# Fitting a nanobody to D-aminoacyl-tRNA deacylase

How can a binder cover exposed hydrocarbon while accommodating the charges and backbone groups beside it? This site on bacterial D-aminoacyl-tRNA deacylase poses that problem: its helices and loops mix leucines and glycines with arginines and acidic residues. All structures and outcomes here are computed, so they are plausible predictions that no measurement has checked.

Target sequence: MRAVVQRVLQASVAIDGAVHGAIDGGLLVYLGVGKGDGPKESEWLLGKLLGLRIFANAEGKMDRSVLDVGGALLLVSQFTLYGDLKKGLRPSFEGAMEPALARASYDDFVTRARQRIRVETGVFAADMRVSSVNDGPVTIWIDSEKSAGMSR

Starting nanobody: EVQLLESGGGEVQPGGSLRLSCAASGFTISEAAMSWYRQAPGKQREWVSTIRPDGTTHYAESVKGRFTISRDNAKNTLYLQMSSLRAEDTAVYYCAKPTDSKNGDLDDLFSWGQGTLVTVKP

The two are predicted to dock like this:
């Protein structure tokens, strides 16, 4: 499971010219579901997102989580995080989970996240316009397959 | 030492109101993002509402317009004013403060109180 995570002052998703989901502070999360991903990967990644210490404390140091600041998640499905350019300039997406299964995994991730924090979303596989103000900037790449210590 | 003590739960008729309180000690409540969670019998704990240090509030869709989170900084106390209560609001209500968890374990992300039971009669 892969994510690109951005600390944002604000972020929104528009579909057909209308805002579908918006946050006024927290994390914009582009979420990609890979082949073989399941609840274990979802729980691991969600724990990392909620515990990630990239918000400033009173001294301006990155020492606070999205939970510490009372922020929200904007979760956007993004299978293109599995883009592979090894064979040319047209990306291959062979590592991405099949769309129907990816939708189910994404929906499960959203359900799990809403048990712990305010969550706004896009729409899976929709043509989305994502707007954000990256606060920093701060951008973190997370890959569950390349992380040691994925716990139960 | 962080301590959170919830009170104000009880039995209520549908359409009734309750005010929950959470007395906090070991930290300054206005410096933390404080939240209410609830757990219905046989279900997982779910987020209800958050108040940020700057006073901005957010609510789960299921409680918007019926519940109001607030705090009294002089008493170091968090509140949840609940109105228009429904049977589905029956749960143990917890206040929560984020922790300094270093492992990203979902069970260690918050300091929890003991909870207070709200029962809305069918």
């Amino acid at each position: 499971m892969r994510a690109v995570v951005q600390r944002v002052l604000q972020a929104s998703v528009a579909i057909d010219g209308a805002v579908h989901g918006a946050i006024d502070g927290g994390l914009l999360v582009y979420l990609g579901v890979g082949k073989g991903d399941g609840p274990k990967e979802s729980e691991w990644l969600l724990g990392k997102l909620l515990g990630l210490r990239i918000f400033a404390n009173a001294e301006g140091k990155m020492d606070r989580s999205v939970l510490d600041v009372g922020g929200a998640l904007l979760l956007v499905s993004q299978f293109t995080l599995y883009g592979d350019l090894k064979k040319g300039l047209r990306p291959s997406f062979e590592g991405a989970m099949e769309p129907a299964l990816a939708r189910a995994s994404y929906d499960d991730f959203v359900t799990r996240a809403r048990q712990r924090i305010r969550v706004e979303t896009g729409v899976f596989a929709a043509d989305m316009r994502v707007s954000s103000v990256n606060d920093g900037p701060v951008t973190i790449w997370i890959d569950s397959e390349k992380s040691a210590g994925m716990s139960r | 030492e962080v301590q959170l003590l919830e009170s104000g739960g009880g039995e209520v008729q549908p359409g009734g109101s309750l005010r929950l309180s959470c007395a906090a000690s070991g930290f300054t409540i206005s410096e933390a993002a404080m939240s209410w969670y609830r757990q219905a019998p046989g279900k997982q704990r779910e987020w209800v509402s958050t108040i940020r240090p700057d006073g901005t509030t957010h609510y789960a869709e299921s409680v918007k317009g019926r519940f109001t989170i607030s705090r009294d900084n002089a008493k170091n106390t968090l509140y949840l004013q609940m109105s228009s209560l429904r049977a589905e609001d029956t749960a143990v209500y917890y206040c929560a403060k984020p922790t300094d968890s270093k492992n990203g374990d979902l069970d260690d992300l918050f300091s929890w109180g003991q909870g207070t039971l709200v029962t809305v009669k069918p």

Numbering runs sequentially along each chain, without an antibody scheme. Mutations are always in the binder, whose variable loops are CDR1, CDR2 and CDR3. Each trial is compared with the parent, the best design so far.

## Trial 1

Binder A33, in CDR1, grazes target L67, D68, V69 and G70. What does A33→N do?

Result: Binding becomes far less likely, by the model, and no reliable pose emerges. There may be too little room for asparagine's amide.

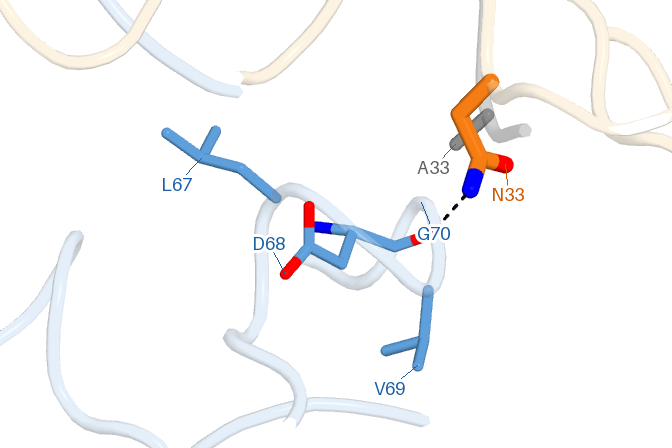
A33→N beside target L67, D68, V69 and G70, with the old side chain gray, the new one orange and target residues blue. In every panel, a dashed line is a polar contact in that particular model; the text follows the consensus of the predictions, so the two can differ.

## Trial 2

Binder R52, in CDR2, forms a salt bridge with target D24, hydrogen-bonds to the backbone of G25 and G70, and rests against G70. How does R52→L fare?

Result: The mutant is far less likely to bind, by the model, which cannot place it with confidence. A bulky, oily side chain probably suits this patch of carboxylate and backbone poorly.

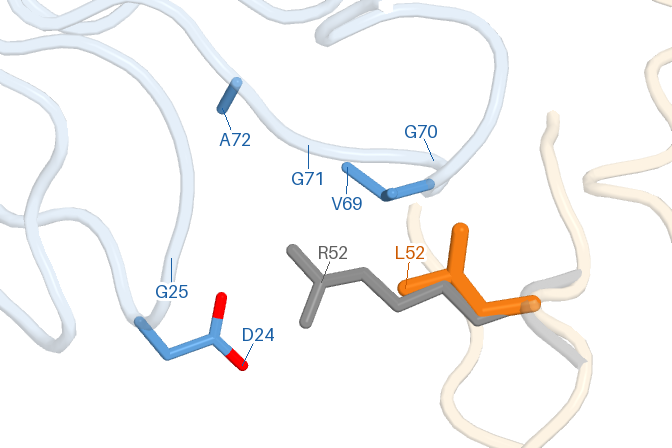
R52→L overlaid on the parent's pose, near target D24, G25 and G70.

## Trial 3

Binder P98, in CDR3, sits against target L67 and D68. What follows from P98→I?

Result: The model makes binding much less likely and finds no dependable arrangement. Isoleucine is also nonpolar, so proline's compact shape or its restraint of the backbone may be what matters.

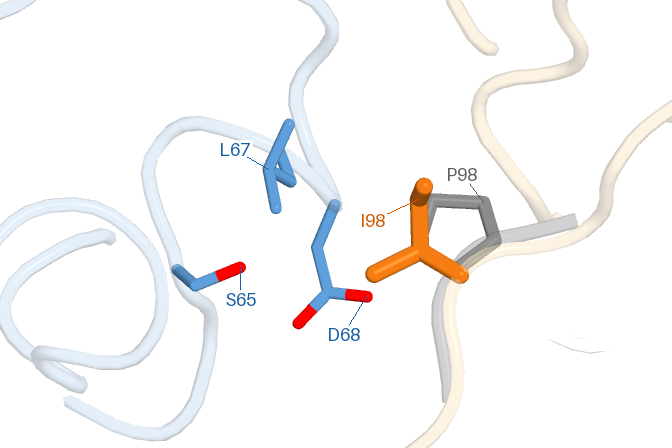
P98→I with target S65, L67 and D68.

## Trial 4

Binder E31, in CDR1, has no lasting contact with the target. What is the effect of E31→W?

Result: The design is about as likely to bind, by the model, and the parent stays. Tryptophan only brushes target R64, while binder K102 comes near the like-charged target R53. Position 31 seems too peripheral for the ring to contribute much.

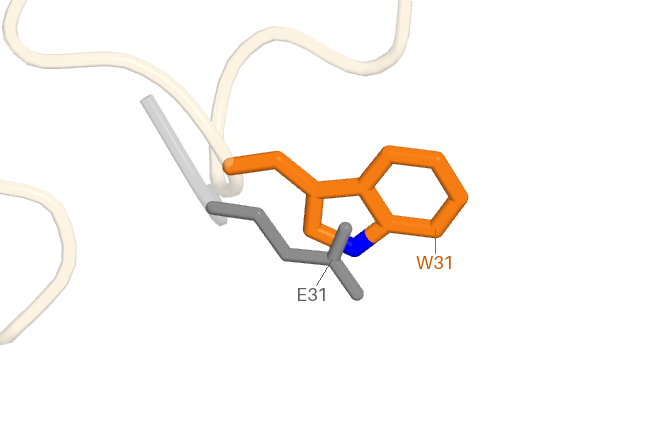
E31→W, with no target residue close enough to draw.

## Trial 5

Binder R52 still pairs with target D24 and bonds to the backbone of G25 and G70. What happens with R52→G?

Result: This design is more likely to bind, by the model, and becomes the parent. Glycine scarcely reaches target V69, but binder P53 now leans on V69, and binder A33 makes a backbone-to-backbone hydrogen bond with target D68. Removing the side chain may let the loops settle closer, as leucine would not. The salt bridge appears dispensable.

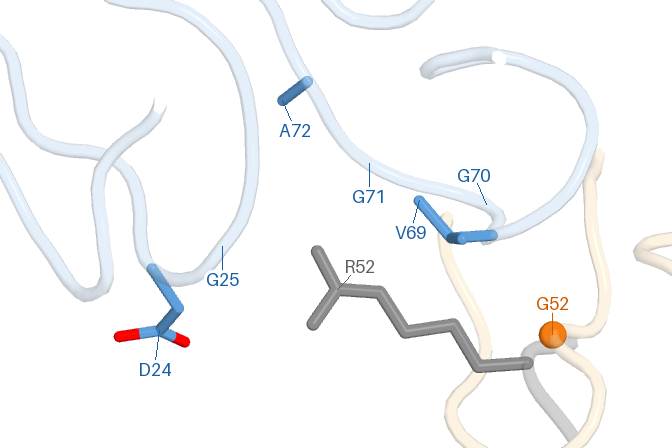
R52→G with target D24, G25, V69 and G70.

## Trial 6

In the new parent, binder P98 still lies against target L67 and D68. How does P98→K compare?

Result: Binding is less likely, by the model. Lysine touches target S65, L67 and D68 and forms a salt bridge with D68. Binder A33 gains packing against target D68, and binder H58 bonds to the backbone of target G70, but binder L109 loses target L67. That loss, or a looser CDR3, may outweigh the gains.

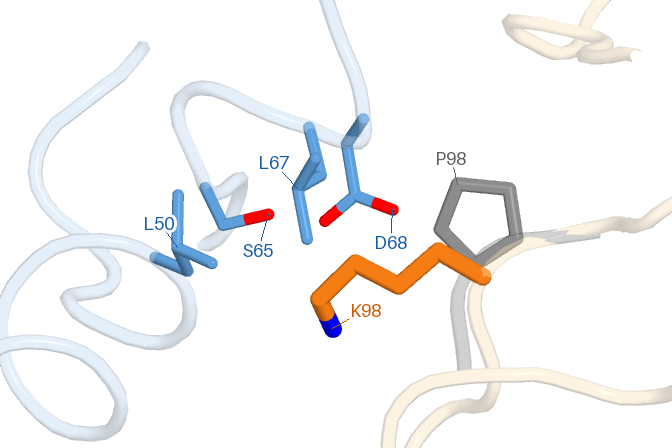
P98→K with target L50, S65, L67 and D68.

## Trial 7

Binder G52 grazes target V69. In CDR3, binder D105 brushes target R152, and binder F110 rests on target L67. What do G52→R, D105→N and F110→A do together?

Result: The model rates the combination more likely to bind, and all three mutations carry forward. R52 regains its salt bridge to target D24 and its contacts with G70, while N105 and A110 have no steady partners. In the binder's framework, Y37 meets target Q115, Q44 meets target T111, and R45 bonds to the backbone of target Q115.

The contacts gained in trial 5 disappear, as does a hydrogen bond from binder E31's backbone to target R64. Closer framework seating may explain the improvement, but no single mutation can be credited.

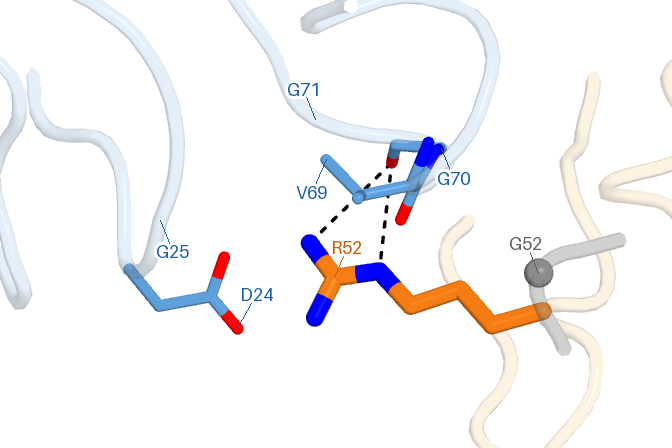
G52→R with target D24, G25, V69 and G70.

## Trial 8

Binder A33 lightly touches target L67 through G70, binder H58 in CDR2 hydrogen-bonds to target D24, and binder G104 in CDR3 skims target G47 and K48. What comes of A33→V, H58→Y and G104→I?

Result: By the model, this variant is far less likely to bind, and its placement is uncertain. Each mutation adds bulk, so crowding is plausible, though its source is unresolved.

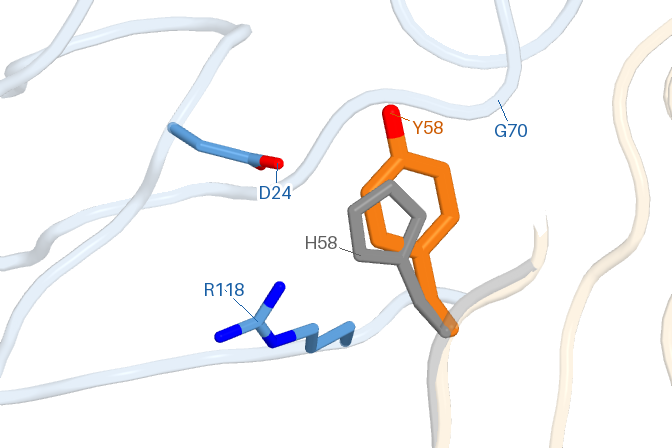
H58→Y overlaid on the parent's pose, near target D24, G70 and R118.

## Trial 9

Binder R52 engages target D24 and G70, binder H58 also bonds to D24, and binder T99 in CDR3 grazes target D68. How do R52→F, H58→Y and T99→R fare?

Result: Predicted binding becomes much less likely, with no convincing complex. Aromatic rings may fit poorly around target D24, echoing leucine at binder position 52, but the effects cannot be separated.

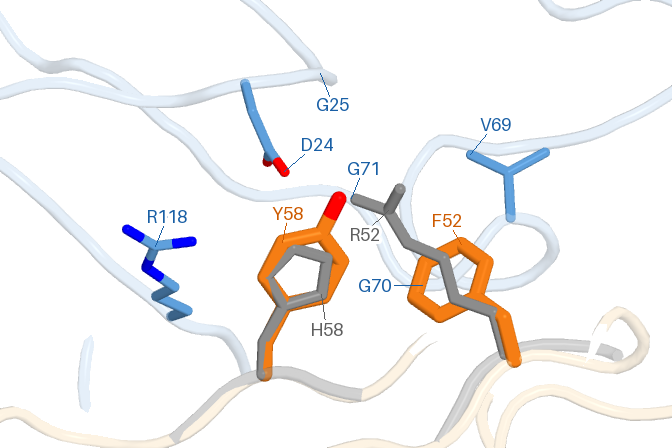
R52→F and H58→Y overlaid on the parent's pose, near target D24, G70 and R118.

## Trial 10

In CDR3, binder P98 contacts target L67 and D68, binder T99 brushes D68, and binder K102 lies against target R53 despite their like charges. What about P98→I, T99→N and K102→W?

Result: The trio is far less likely to bind, by the model, and lacks a trustworthy pose. P98→I alone has a similar effect in trial 3, so it could mask any benefit from relieving the repulsion.

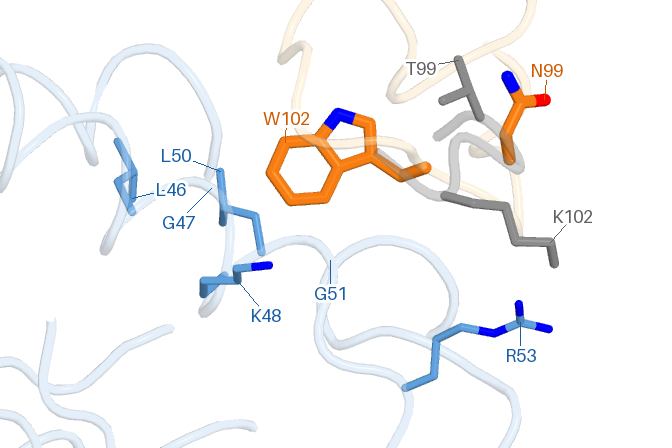
K102→W and T99→N with target L50, G51 and R53.

## Trial 11

Binder P98 rests on target L67 and D68. What does P98→K do now that the parent carries R52, N105 and A110?

Result: It leaves the design far less likely to bind, by the model, with no settled pose. The penalty exceeds that in trial 6, perhaps because this parent's seating leaves less room for lysine.

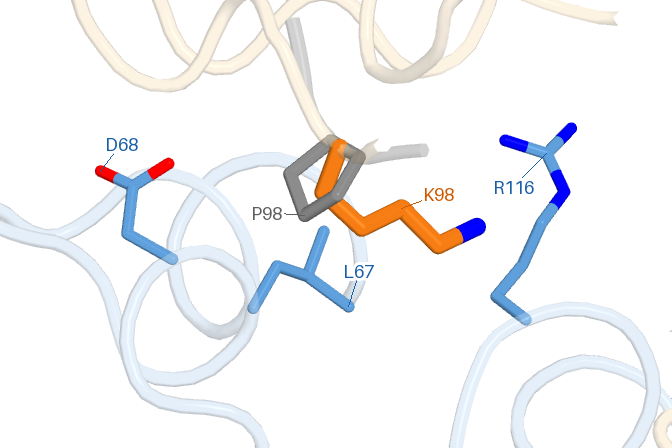
P98→K with target L67, D68 and R116.

## Trial 12

Binder A33 just reaches target L67 through G70. How does A33→Y compare?

Result: The model finds binding far less likely and offers no reliable placement. Together with asparagine and, less directly, valine, tyrosine suggests that this light contact marks a tight space.

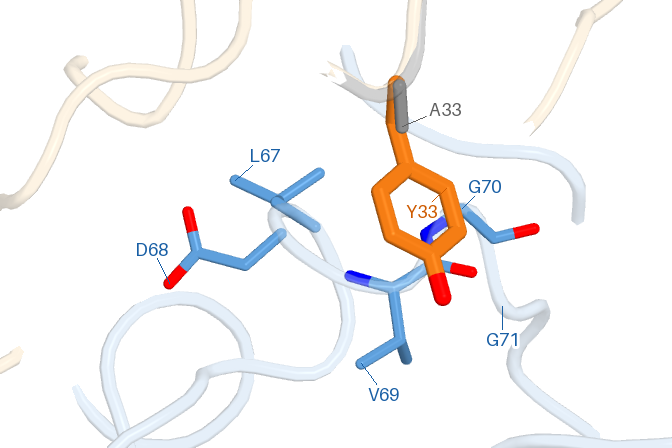
A33→Y overlaid on the parent's pose, near target L67 through G71.

## Trial 13

Binder L106, in CDR3, nestles among target E43, L46, G47 and R116. What follows from L106→G?

Result: Binding is much less likely, by the model. Glycine's backbone hydrogen-bonds to target R116, but the leucine's packing is gone, and binder Y37 and R45 lose contacts with target Q115. Leucine probably fills a space between target helices and helps seat the framework.

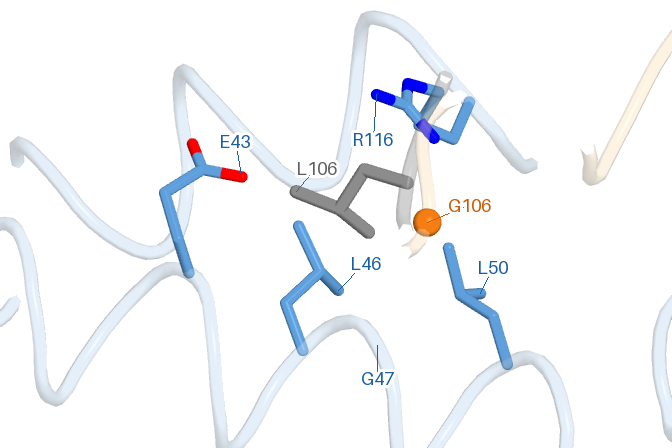
L106→G with target E43, L46, G47 and R116.

## Trial 14

Binder P98 contacts target L67 and D68, binder T99 grazes D68, and binder L106 lies among target E43, L46, G47 and R116. What do P98→Y, T99→Y and L106→W do?

Result: This combination is far less likely to bind, by the model, and cannot be positioned confidently. The large rings may overfill the interface, although losing proline could be enough.

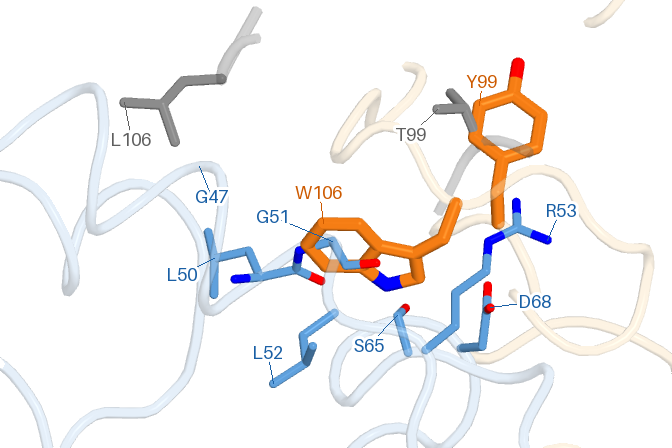
L106→W and T99→Y overlaid on the parent's pose, near target G47, L50, R53 and D68.

## Trial 15

Binder H58 hydrogen-bonds to target D24. What is the effect of H58→L?

Result: The mutant is more likely to bind, by the model, and takes over as parent. Leucine only skims target D24 and G70. Binder S101 gains a backbone hydrogen bond to target R53, while binder Q44 loses its hydrogen bond to target Q115. These contacts do not clearly explain the gain.

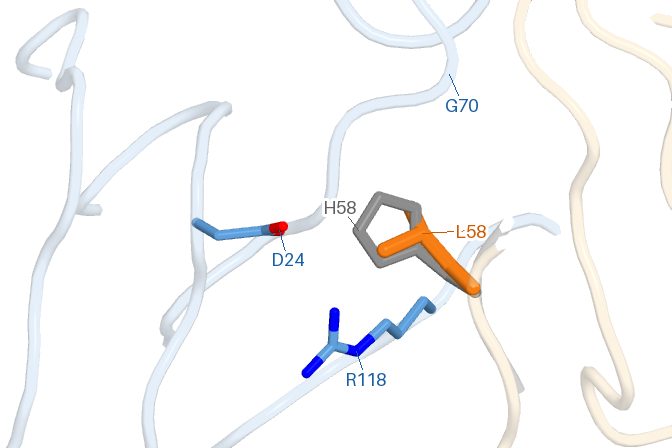
H58→L with target D24, G70 and R118.

## Trial 16

Binder L58 skims target D24 and G70, binder N105 has no steady partner, and binder L109 in CDR3 covers target G47 and L50. How do L58→Y, N105→I and L109→T fare?

Result: By the model, binding becomes far less likely, with no dependable pose. Smaller, polar threonine may cover the helix poorly, or tyrosine may crowd target D24. Tyrosine at binder position 58 is never tested alone, so its role remains uncertain.

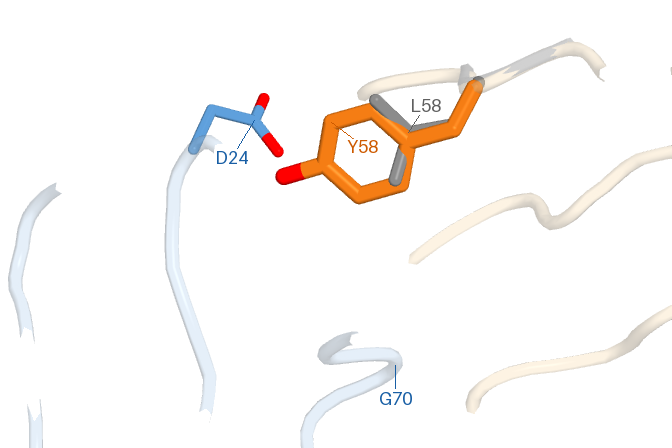
L58→Y overlaid on the parent's pose, near target D24 and G70.

## The final design

The best design comes from trial 15. It differs from the start by H58→L, D105→N and F110→A, and is far more likely to bind, by the model, which places it confidently.

Final sequence: EVQLLESGGGEVQPGGSLRLSCAASGFTISEAAMSWYRQAPGKQREWVSTIRPDGTTLYAESVKGRFTISRDNAKNTLYLQMSSLRAEDTAVYYCAKPTDSKNGNLDDLASWGQGTLVTVKP

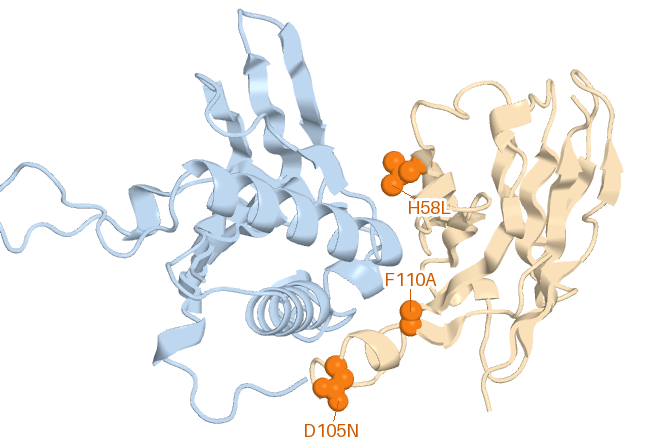
The final complex, with the target pale blue, the binder pale orange and side chains that differ from the start as orange spheres.

## What this target wants

The predictions favor nonpolar packing from the binder's CDR3: proline at 98 against target L67 and D68, leucine at 106 among target E43, L46, G47 and R116, and leucine at 109 over target G47 and L50.

Polar contacts surround this core. Binder D107 pairs with target R116, binder S101's backbone bonds to target R53, and binder R52 engages target D24 and the backbone of V69 and G70. The framework contributes too: binder Y37 and R45 bond to the target backbone along Q115 to I117, binder Q44 meets target T111 and Q115, and binder W47 lies on target R118.

In the binder, the predictions also favor a small alanine at 33, arginine or glycine over a bulky hydrophobe at 52, and leucine over histidine at 58. They argue against enlarging A33, stripping away L106's side chain, or replacing P98, even in exchange for a salt bridge.